The target was a phosphopantetheine-binding protein from Herbaspirillum.

Target sequence: MEWINIINEVVPYTMGGARNGVKLTGEEESFYDVGLDSLDVAALSVYLCEVLAVPPSVERNGDLGNIADMIAFLDQHAVRRNLTVPQIRALLD

Starting minibinder sequence: MSEEELEEYRERLENAESLEELEEEMDKILEEWLEKVRKKGGDRETTREFLEVLQLMVEKAGGDKELERVADKALEEVLKERRKLREAAQ

The two are predicted to dock like this:
């Protein structure tokens, strides 16, 4: 599953993502441009690390509001791969 | 959560008369929600309710950077506790 699709499954668990119906097409540069605030991005990061089993000890460099930076971080550190939509929801619900 | 419950949190935050008092109230709210999350095992509904209260805290922080840092820390603590609880239940 492409990273954008995984991110789009997780975004509704943030307040801003749910409230604004945020859905990324893959062409956006920043989460802030689509209506998420810094709190939403922080929650998104924590939820993605939970879903992908990124170790809690991994340090995040810089602000992950840039979507490409978030994807690079996940691609580098994700342990759990090949998730289905039901599996993602089961981990977050 | 009910509108009445959310209004109670709003009043607690509005009653603070200084940034120091507001920070203290935010810390109390954080501890209350950590207990609620632990009691429910980090379920989705309790997590969503916490995020509603957290949004009120950010609104009341009014752009103050120290209070925004307190809210960010609260978010991180609660969501990491949730992750720990859910992983232990697997």
């Amino acid at each position: 599953m492409e990273w954008i699709n995984i991110i789009n499954e997780v975004v509704p668990y943030t307040m801003g993502g749910a409230r604004n119906g945020v859905k990324l097409t893959g062409e956006e540069e920043s989460f802030y441009d689509v209506g998420l605030d810094s709190l939403d991005v922080a929650a998104l990061s924590v939820y993605l690390c939970e879903v992908l089993a990124v170790p809690p000890s991994v340090e995040r460099n810089g602000d992950l509001g840039n979507i490409a930076d978030m994807i690079a971080f996940l691609d580098q550190h994700a342990v759990r791969r090949n998730l289905t939509v039901p599996q993602i929801r089961a981990l977050l619900d | 959560m009910s509108e009445e419950e959310l209004e109670e949190y709003r009043e607690r935050l509005e009653n603070a008369e200084s940034l120091e008092e507001l920070e203290e109230e935010m810390d109390k709210i954080l501890e209350e929600w950590l207990e609620k999350v632990r009691k429910k095992g980090g379920d989705r509904e309790t997590t969503r309710e916490f995020l509603e209260v957290l949004q009120l805290m950010v609104e009341k922080a009014g752009g103050d950077k120290e209070l925004e840092r307190v809210a960010d820390k609260a978010l991180e603590e609660v969501l990491k506790e949730r992750r720990k609880l859910r992983e232990a239940a697997q």

All structures and outcomes here were computed, so each verdict reflects a predicted interface score and not a measured affinity.

## Trial 1: Around a loop

The starting design received K60->E/G62->R/D64->N/E68->K, in and around the loop joining helices 3 and 4. None of the original residues touched the target consistently. Computed binding went down, and the start remained the running best. The new K68 hydrogen-bonded to target S38 while the others stayed clear, so the contacts did not explain the loss.

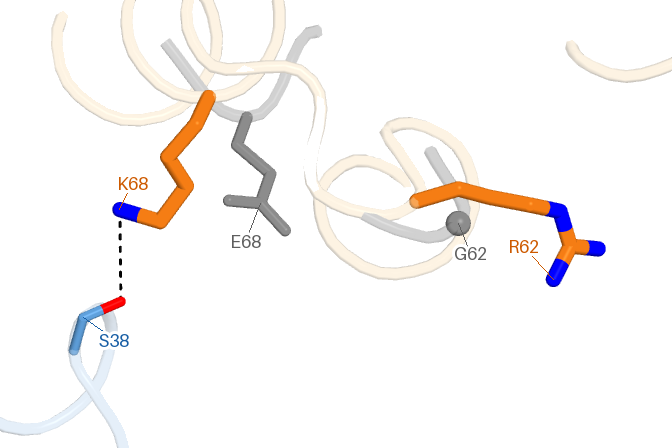
E68->K and G62->R near target S38, with old side chains in gray, new ones in orange and target residues in blue. These views use one predicted model apiece and draw its polar contacts as dashes; the description keeps to bonds found in a majority of the models.

## Trial 2: Tryptophans on helix 4

L75->W/R82->W/R83->N/R86->T replaced a leucine lying against target L39, A42 and A43, and three arginines that engaged target E50 and the target backbone. The variant was inferior by the score. It docked differently, with W75 against target M15, D37, L39 and D40, and W82 against target L39, A42 and R60. Added bulk and lost arginine contacts may both have disfavored the original arrangement.

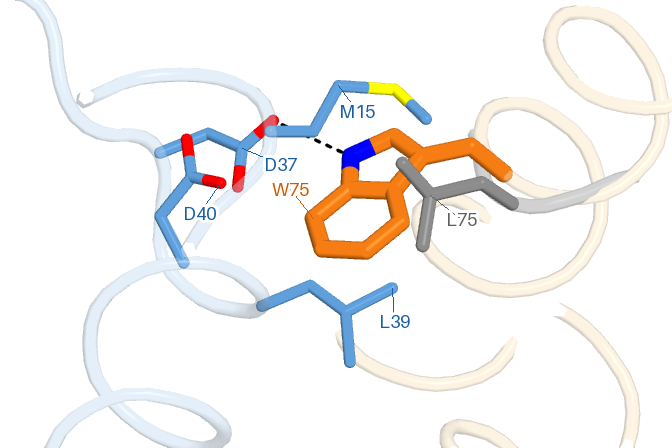
L75->W among target M15, D37, L39 and D40, with the old binder superimposed on the new pose.

## Trial 3: Positions 55 and 82

Before Q55->Y/R82->H, Q55 on helix 3 grazed target R19, D37 and L39, while R82 formed a salt bridge with target E50 and hydrogen-bonded to the backbone of target L92. Predicted binding was far weaker, and the binder could not be placed reliably. Histidine, shorter and mostly uncharged, probably could not reproduce those bonds, although the tyrosine may also have contributed.

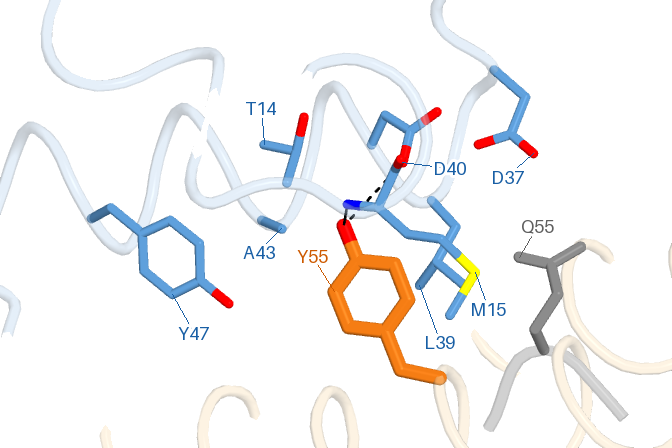
Q55->Y near target M15, D37, L39 and D40.

## Trial 4: A pair of leucines

L54->R/L75->Q altered leucines on helices 3 and 4 that both rested on target L39, with L75 also reaching target A42 and A43. Computed binding fell steeply, leaving no dependable model of the complex. Charged and polar groups are costly to bury, which likely made them poor partners for this nonpolar patch.

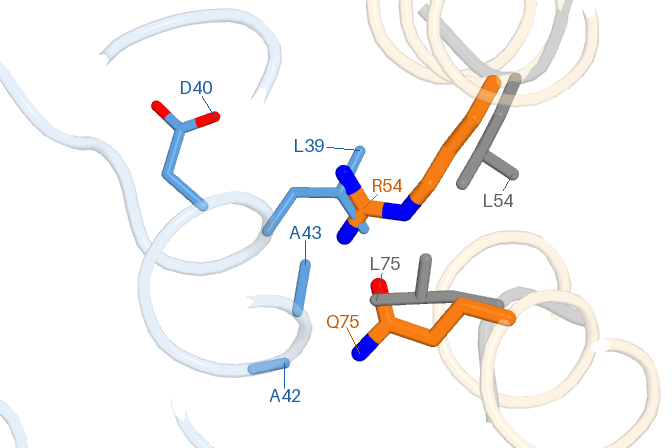
L75->Q and L54->R near target L39, A42 and A43, with the variant superimposed on the earlier pose.

## Trial 5: Charges along helix 4

In R69->K/E76->I/E87->R, only E76 had been in even light contact with the target, at its R60. Predicted binding was stronger, and all three mutations entered the running best. I76 settled against target A42, V46 and N61, and R87 brushed target E50. Binder D72 and K80 gained hydrogen bonds to target S38 and N61, respectively, although R86 lost its salt bridge to target E50. Covering nonpolar surface with isoleucine was a plausible cause, but it was not tested alone.

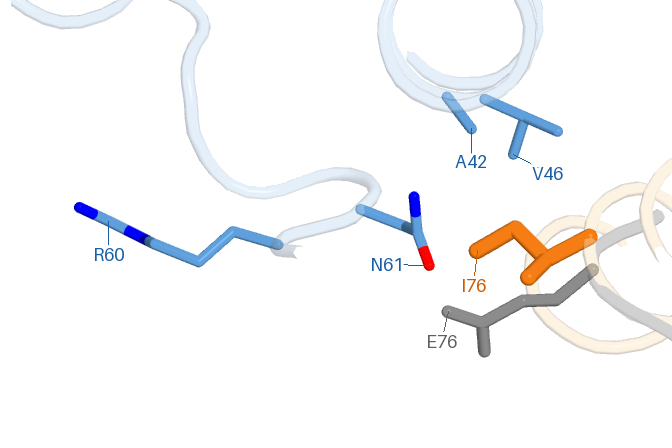
E76->I with target A42, V46, R60 and N61.

## Trial 6: Positions 79 and 82

L79->F/R82->N changed the leucine seated among target A43, V46 and Y47, and the arginine bonded to target E50 and L92. The result was far inferior by the score and had no reliable pose. The ring may have crowded the leucine's site, or asparagine may have been too short to replace arginine.

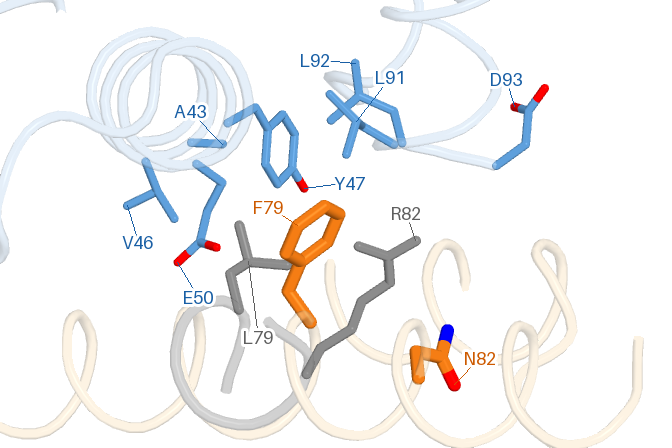
L79->F and R82->N near target A43, V46, Y47, E50 and L92.

## Trial 7: One face of helix 4

Next came D72->N/I76->V/K80->L/R83->K. On the target, D72 had contacted S38; I76, A42, V46 and N61; K80, N61; and R83, E50 and E59. Computed binding went down sharply. N72 kept the bond to target S38, but V76 retained only target V46, L80 lost the hydrogen bond, and K83 paired with target E50 instead of E59. Several small losses probably added up.

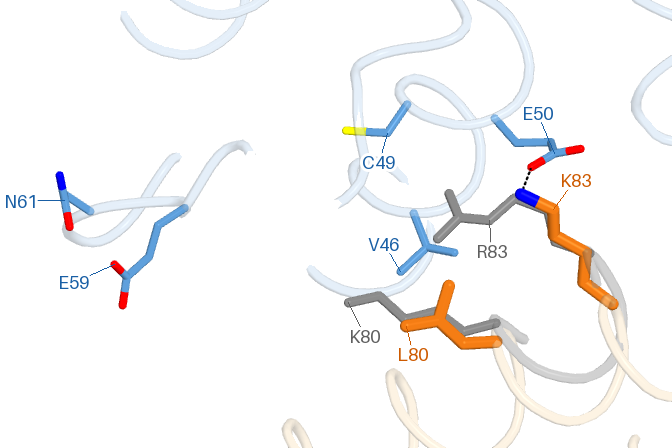
R83->K and K80->L near target V46, E50, E59 and N61.

## Trial 8: Positions 71, 76 and 86

A71->Q/I76->V/R86->A enlarged an alanine at the edge of target L39, shortened the isoleucine over target A42 and V46, and removed an arginine bonded to the backbone of target A90, L91 and D93. Predicted binding was much weaker, with the binder's placement uncertain. Alanine cannot supply those side-chain hydrogen bonds, though any of the three mutations could have mattered.

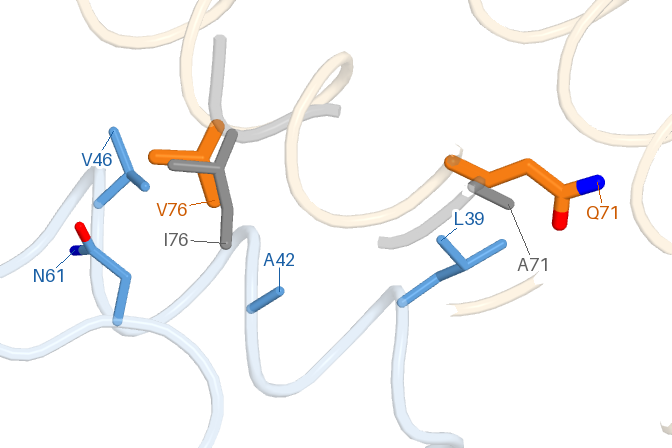
I76->V and A71->Q near target L39, A42, V46 and N61, with the variant overlaid on the earlier pose.

## Trial 9: Methionine and tryptophan

D72->M/L79->W replaced the hydrogen-bond partner of target S38 and the leucine against target A43, V46 and Y47. By the score, this design was far inferior. M72 moved to target A42, and W79 touched target V46, Y47 and E50 but not A43. Binder L75 and I76 both lost packing, suggesting that the larger side chains displaced their neighbors.

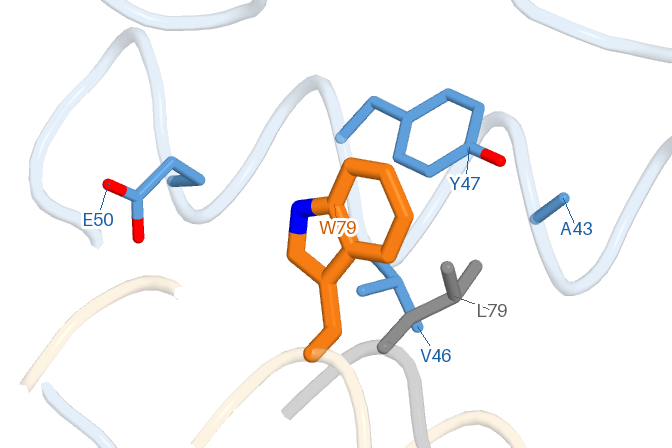
L79->W with target A43, V46, Y47 and E50.

## Trial 10: Positions 51, 83 and 86

L51->N/R83->M/R86->Y involved a helix 3 leucine on target M15, an arginine beside target E50 and E59, and another bonded to the target's C-terminal backbone. Computed binding dropped greatly. No trustworthy pose emerged, so the loss of the arginines' polar contacts remained only one possible explanation.

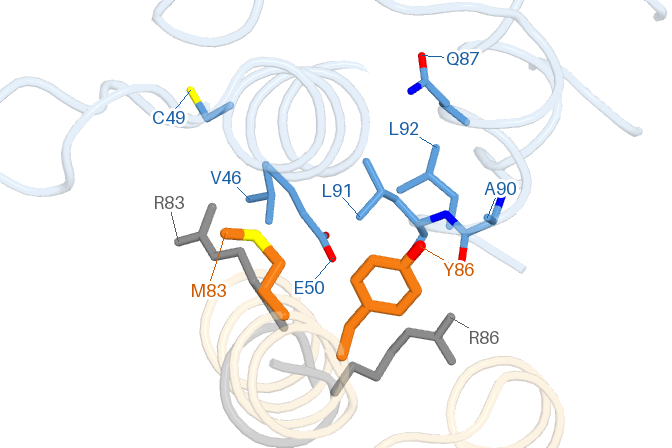
R86->Y and R83->M near target E50, A90, L91 and L92, with the variant overlaid on the earlier pose.

## Trial 11: Redistributing bulk

V58->A/I76->S/L79->W/R82->W shrank residues touching target L39, A42 and V46, and put tryptophans at the positions facing target Y47 and E50. Predicted binding was far weaker, and the docking was unresolved. Thinning one part of the interface while thickening another may have spoiled the match in shape.

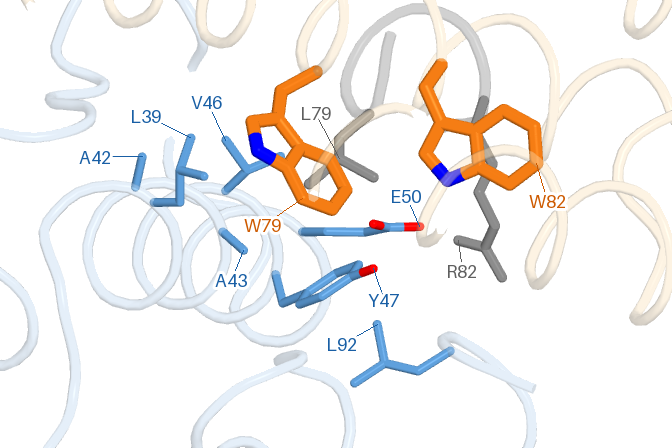
L79->W and R82->W near target A43, V46, Y47 and E50, with the variant placed in the earlier pose.

## Trial 12: Both interface helices

In L51->V/Q55->R/K80->D/R86->N, L51 and Q55 had lain against target M15, while K80 and R86 had hydrogen-bonded to target N61 and the target's C-terminal backbone. The variant proved far inferior by the score and yielded no reliable complex. An aspartate near target E59 or the shorter reach at position 86 could have contributed.

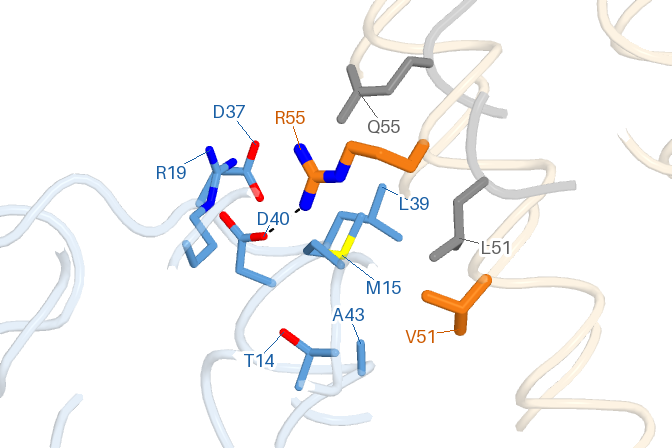
Q55->R and L51->V near target M15, R19, D37 and L39.

## Trial 13: Three polar contacts

R44->N/D72->S/K80->L replaced a helix 3 arginine that lay on target Y13 and paired with target D93, along with the hydrogen-bond partners of target S38 and N61. Computed binding went down by a wide margin. N44 bonded to the backbone of target L92 and D93, S72 grazed target L39, and L80 took over target V46 from binder I76. These contacts apparently did not make up for the lost salt bridge, hydrogen bonds and packing.

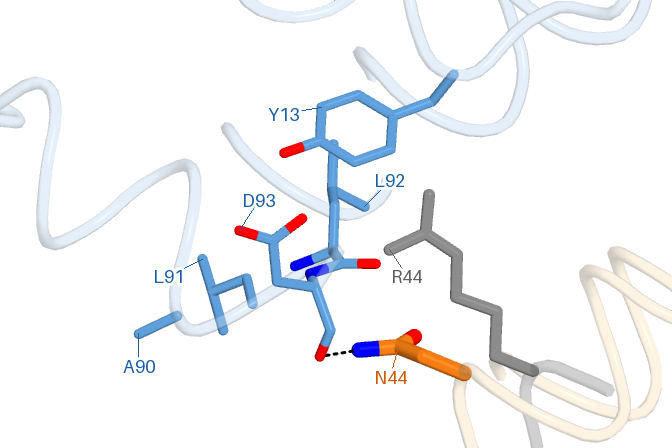
R44->N near target Y13, L92 and D93.

## Trial 14: Positions 54, 71 and 83

L54->Q/A71->G/R83->H changed two neighbors of target L39 and the arginine that paired with target E59. Predicted binding weakened greatly, and no dependable placement was found. Glutamine may have suited the nonpolar contact poorly, and glycine may have loosened helix 4, but neither effect could be separated from the histidine's.

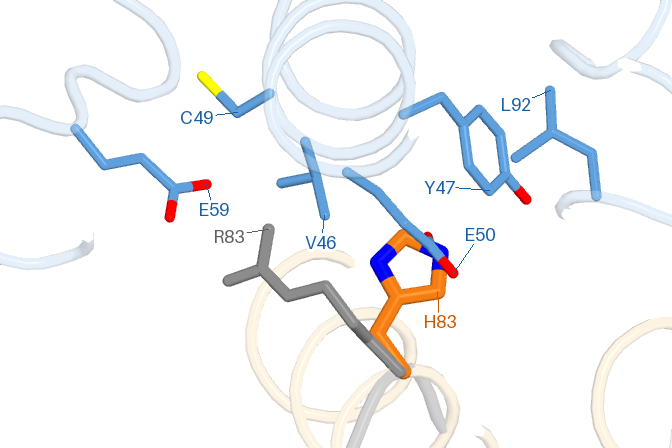
R83->H near target V46, Y47, E50 and E59, with the variant superimposed on the earlier pose.

## Trial 15: Valine and phenylalanine

D72->V/R83->F exchanged the aspartate bonded to target S38 and the arginine contacting target E50 and E59. Computed binding went up, and this design became the running best. V72 still touched target S38, while F83 lay across target V46, Y47, E50 and L92. Other binder residues took up the polar roles: E68 hydrogen-bonded to target S38, and K80 and R87 formed salt bridges with target E59 and E50, respectively. The pair probably added nonpolar burial at little polar cost.

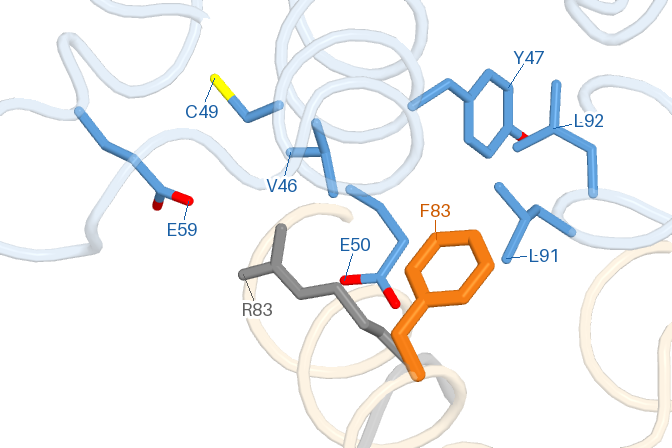
R83->F among target V46, Y47, E50 and L92.

## Trial 16: Across three helices

L13->V/L51->A/V53->I/K73->E spanned helices 1, 3 and 4, and only L51 had a steady contact, with target M15. The design was superior by the score and was carried forward. A51 kept that contact and binder Q55 gained a hydrogen bond to target R19, while some contacts elsewhere lapsed. Subtle repacking was possible, but the contacts gave no clear explanation.

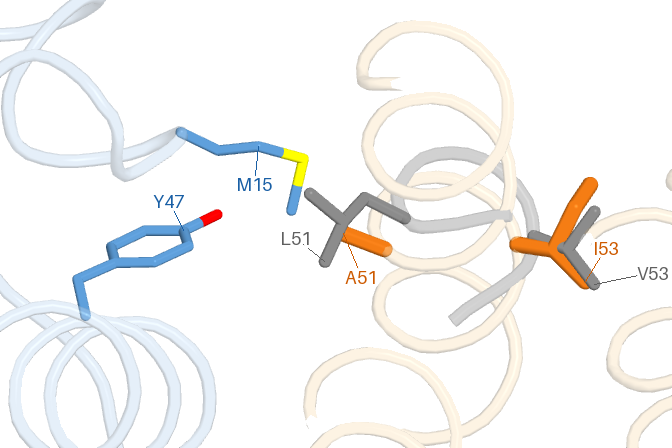
L51->A and V53->I with target M15 and Y47.

## Trial 17: Proline and glutamine

A71->P/L79->Q altered the alanine skirting target L39 and the leucine on target A43, V46 and Y47. Predicted binding was weaker than for the running best. P71 remained peripheral, and Q79 hydrogen-bonded to target Y47 but no longer reached target A43. Binder E68 and R82 also lost hydrogen bonds. Proline may have strained the helix, and burying an amide may have cost more than its bond returned.

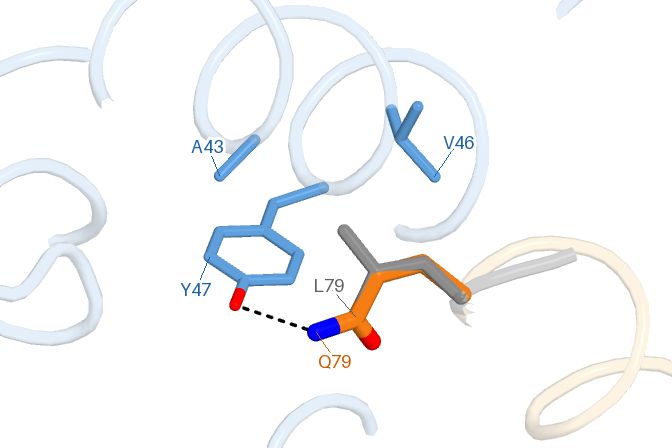
L79->Q with target A43, V46 and Y47.

## Trial 18: Alanine and serine

L79->A/F83->S trimmed two residues that together covered target A43, V46, Y47, E50 and L92. Computed binding fell sharply. The binder shifted, A79 kept only target V46, S83 grazed target P56, and binder R44 lost its salt bridge with target D93. The two larger side chains had probably helped hold helix 4 in register.

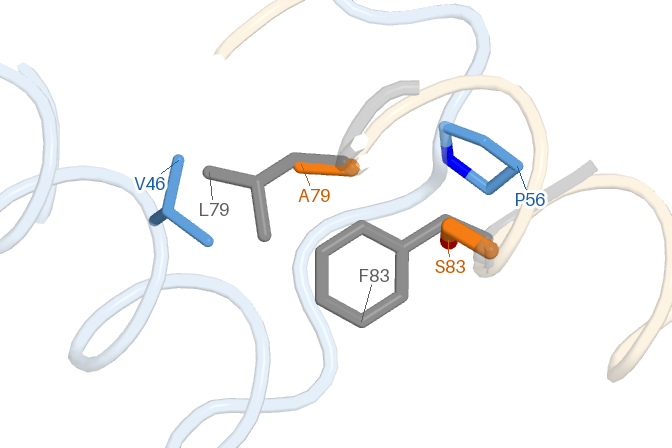
F83->S and L79->A near target V46 and P56, with the old binder overlaid on the new pose.

## What the predictions favored

The overall best was the design from trial 16, which combined the mutations of trials 5, 15 and 16. Its predicted binding was far stronger than that of the start, and its interface was modelled with confidence.

Final sequence: MSEEELEEYRERVENAESLEELEEEMDKILEEWLEKVRKKGGDRETTREFAEILQLMVEKAGGDKELEKVAVEALIEVLKERFKLRRAAQ

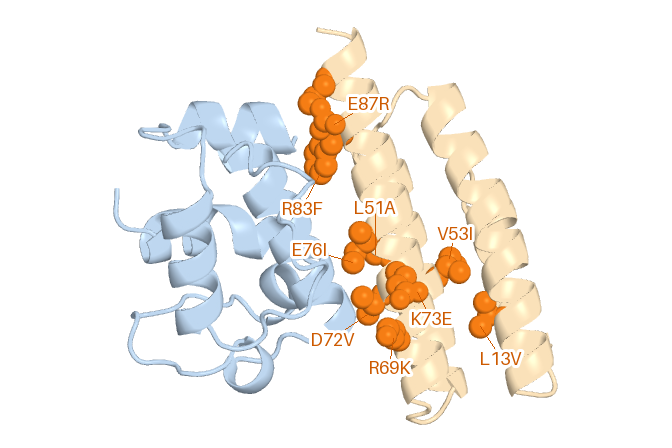
The final complex, with the target in pale blue, the binder in pale orange and side chains that differ from the start as orange spheres.

The predictions favored a nonpolar stripe on binder helix 4, laid along the target helix from S38 to E50. Medium aliphatic side chains suited binder positions 72, 75, 76 and 79, phenylalanine suited position 83, and L54 on helix 3 helped cover target L39. At binder position 51, alanine was enough to meet target M15.

Around this stripe, the favored design kept long polar side chains. Binder R44, K80 and R87 paired with target D93, E59 and E50, respectively, and R82 and R86 bonded to the target's C-terminal backbone. Binder Q55 hydrogen-bonded to target R19 and D37, and E68 to target S38.

The predictions disfavored designs with polar residues at binder position 54, a polar or aromatic residue at 75, aromatic, polar or small replacements for L79, glycine or proline at 71, or the loss of R44, K80, R82 or R86. Because every trial combined mutations, these preferences are inferences from groups of changes and not isolated effects.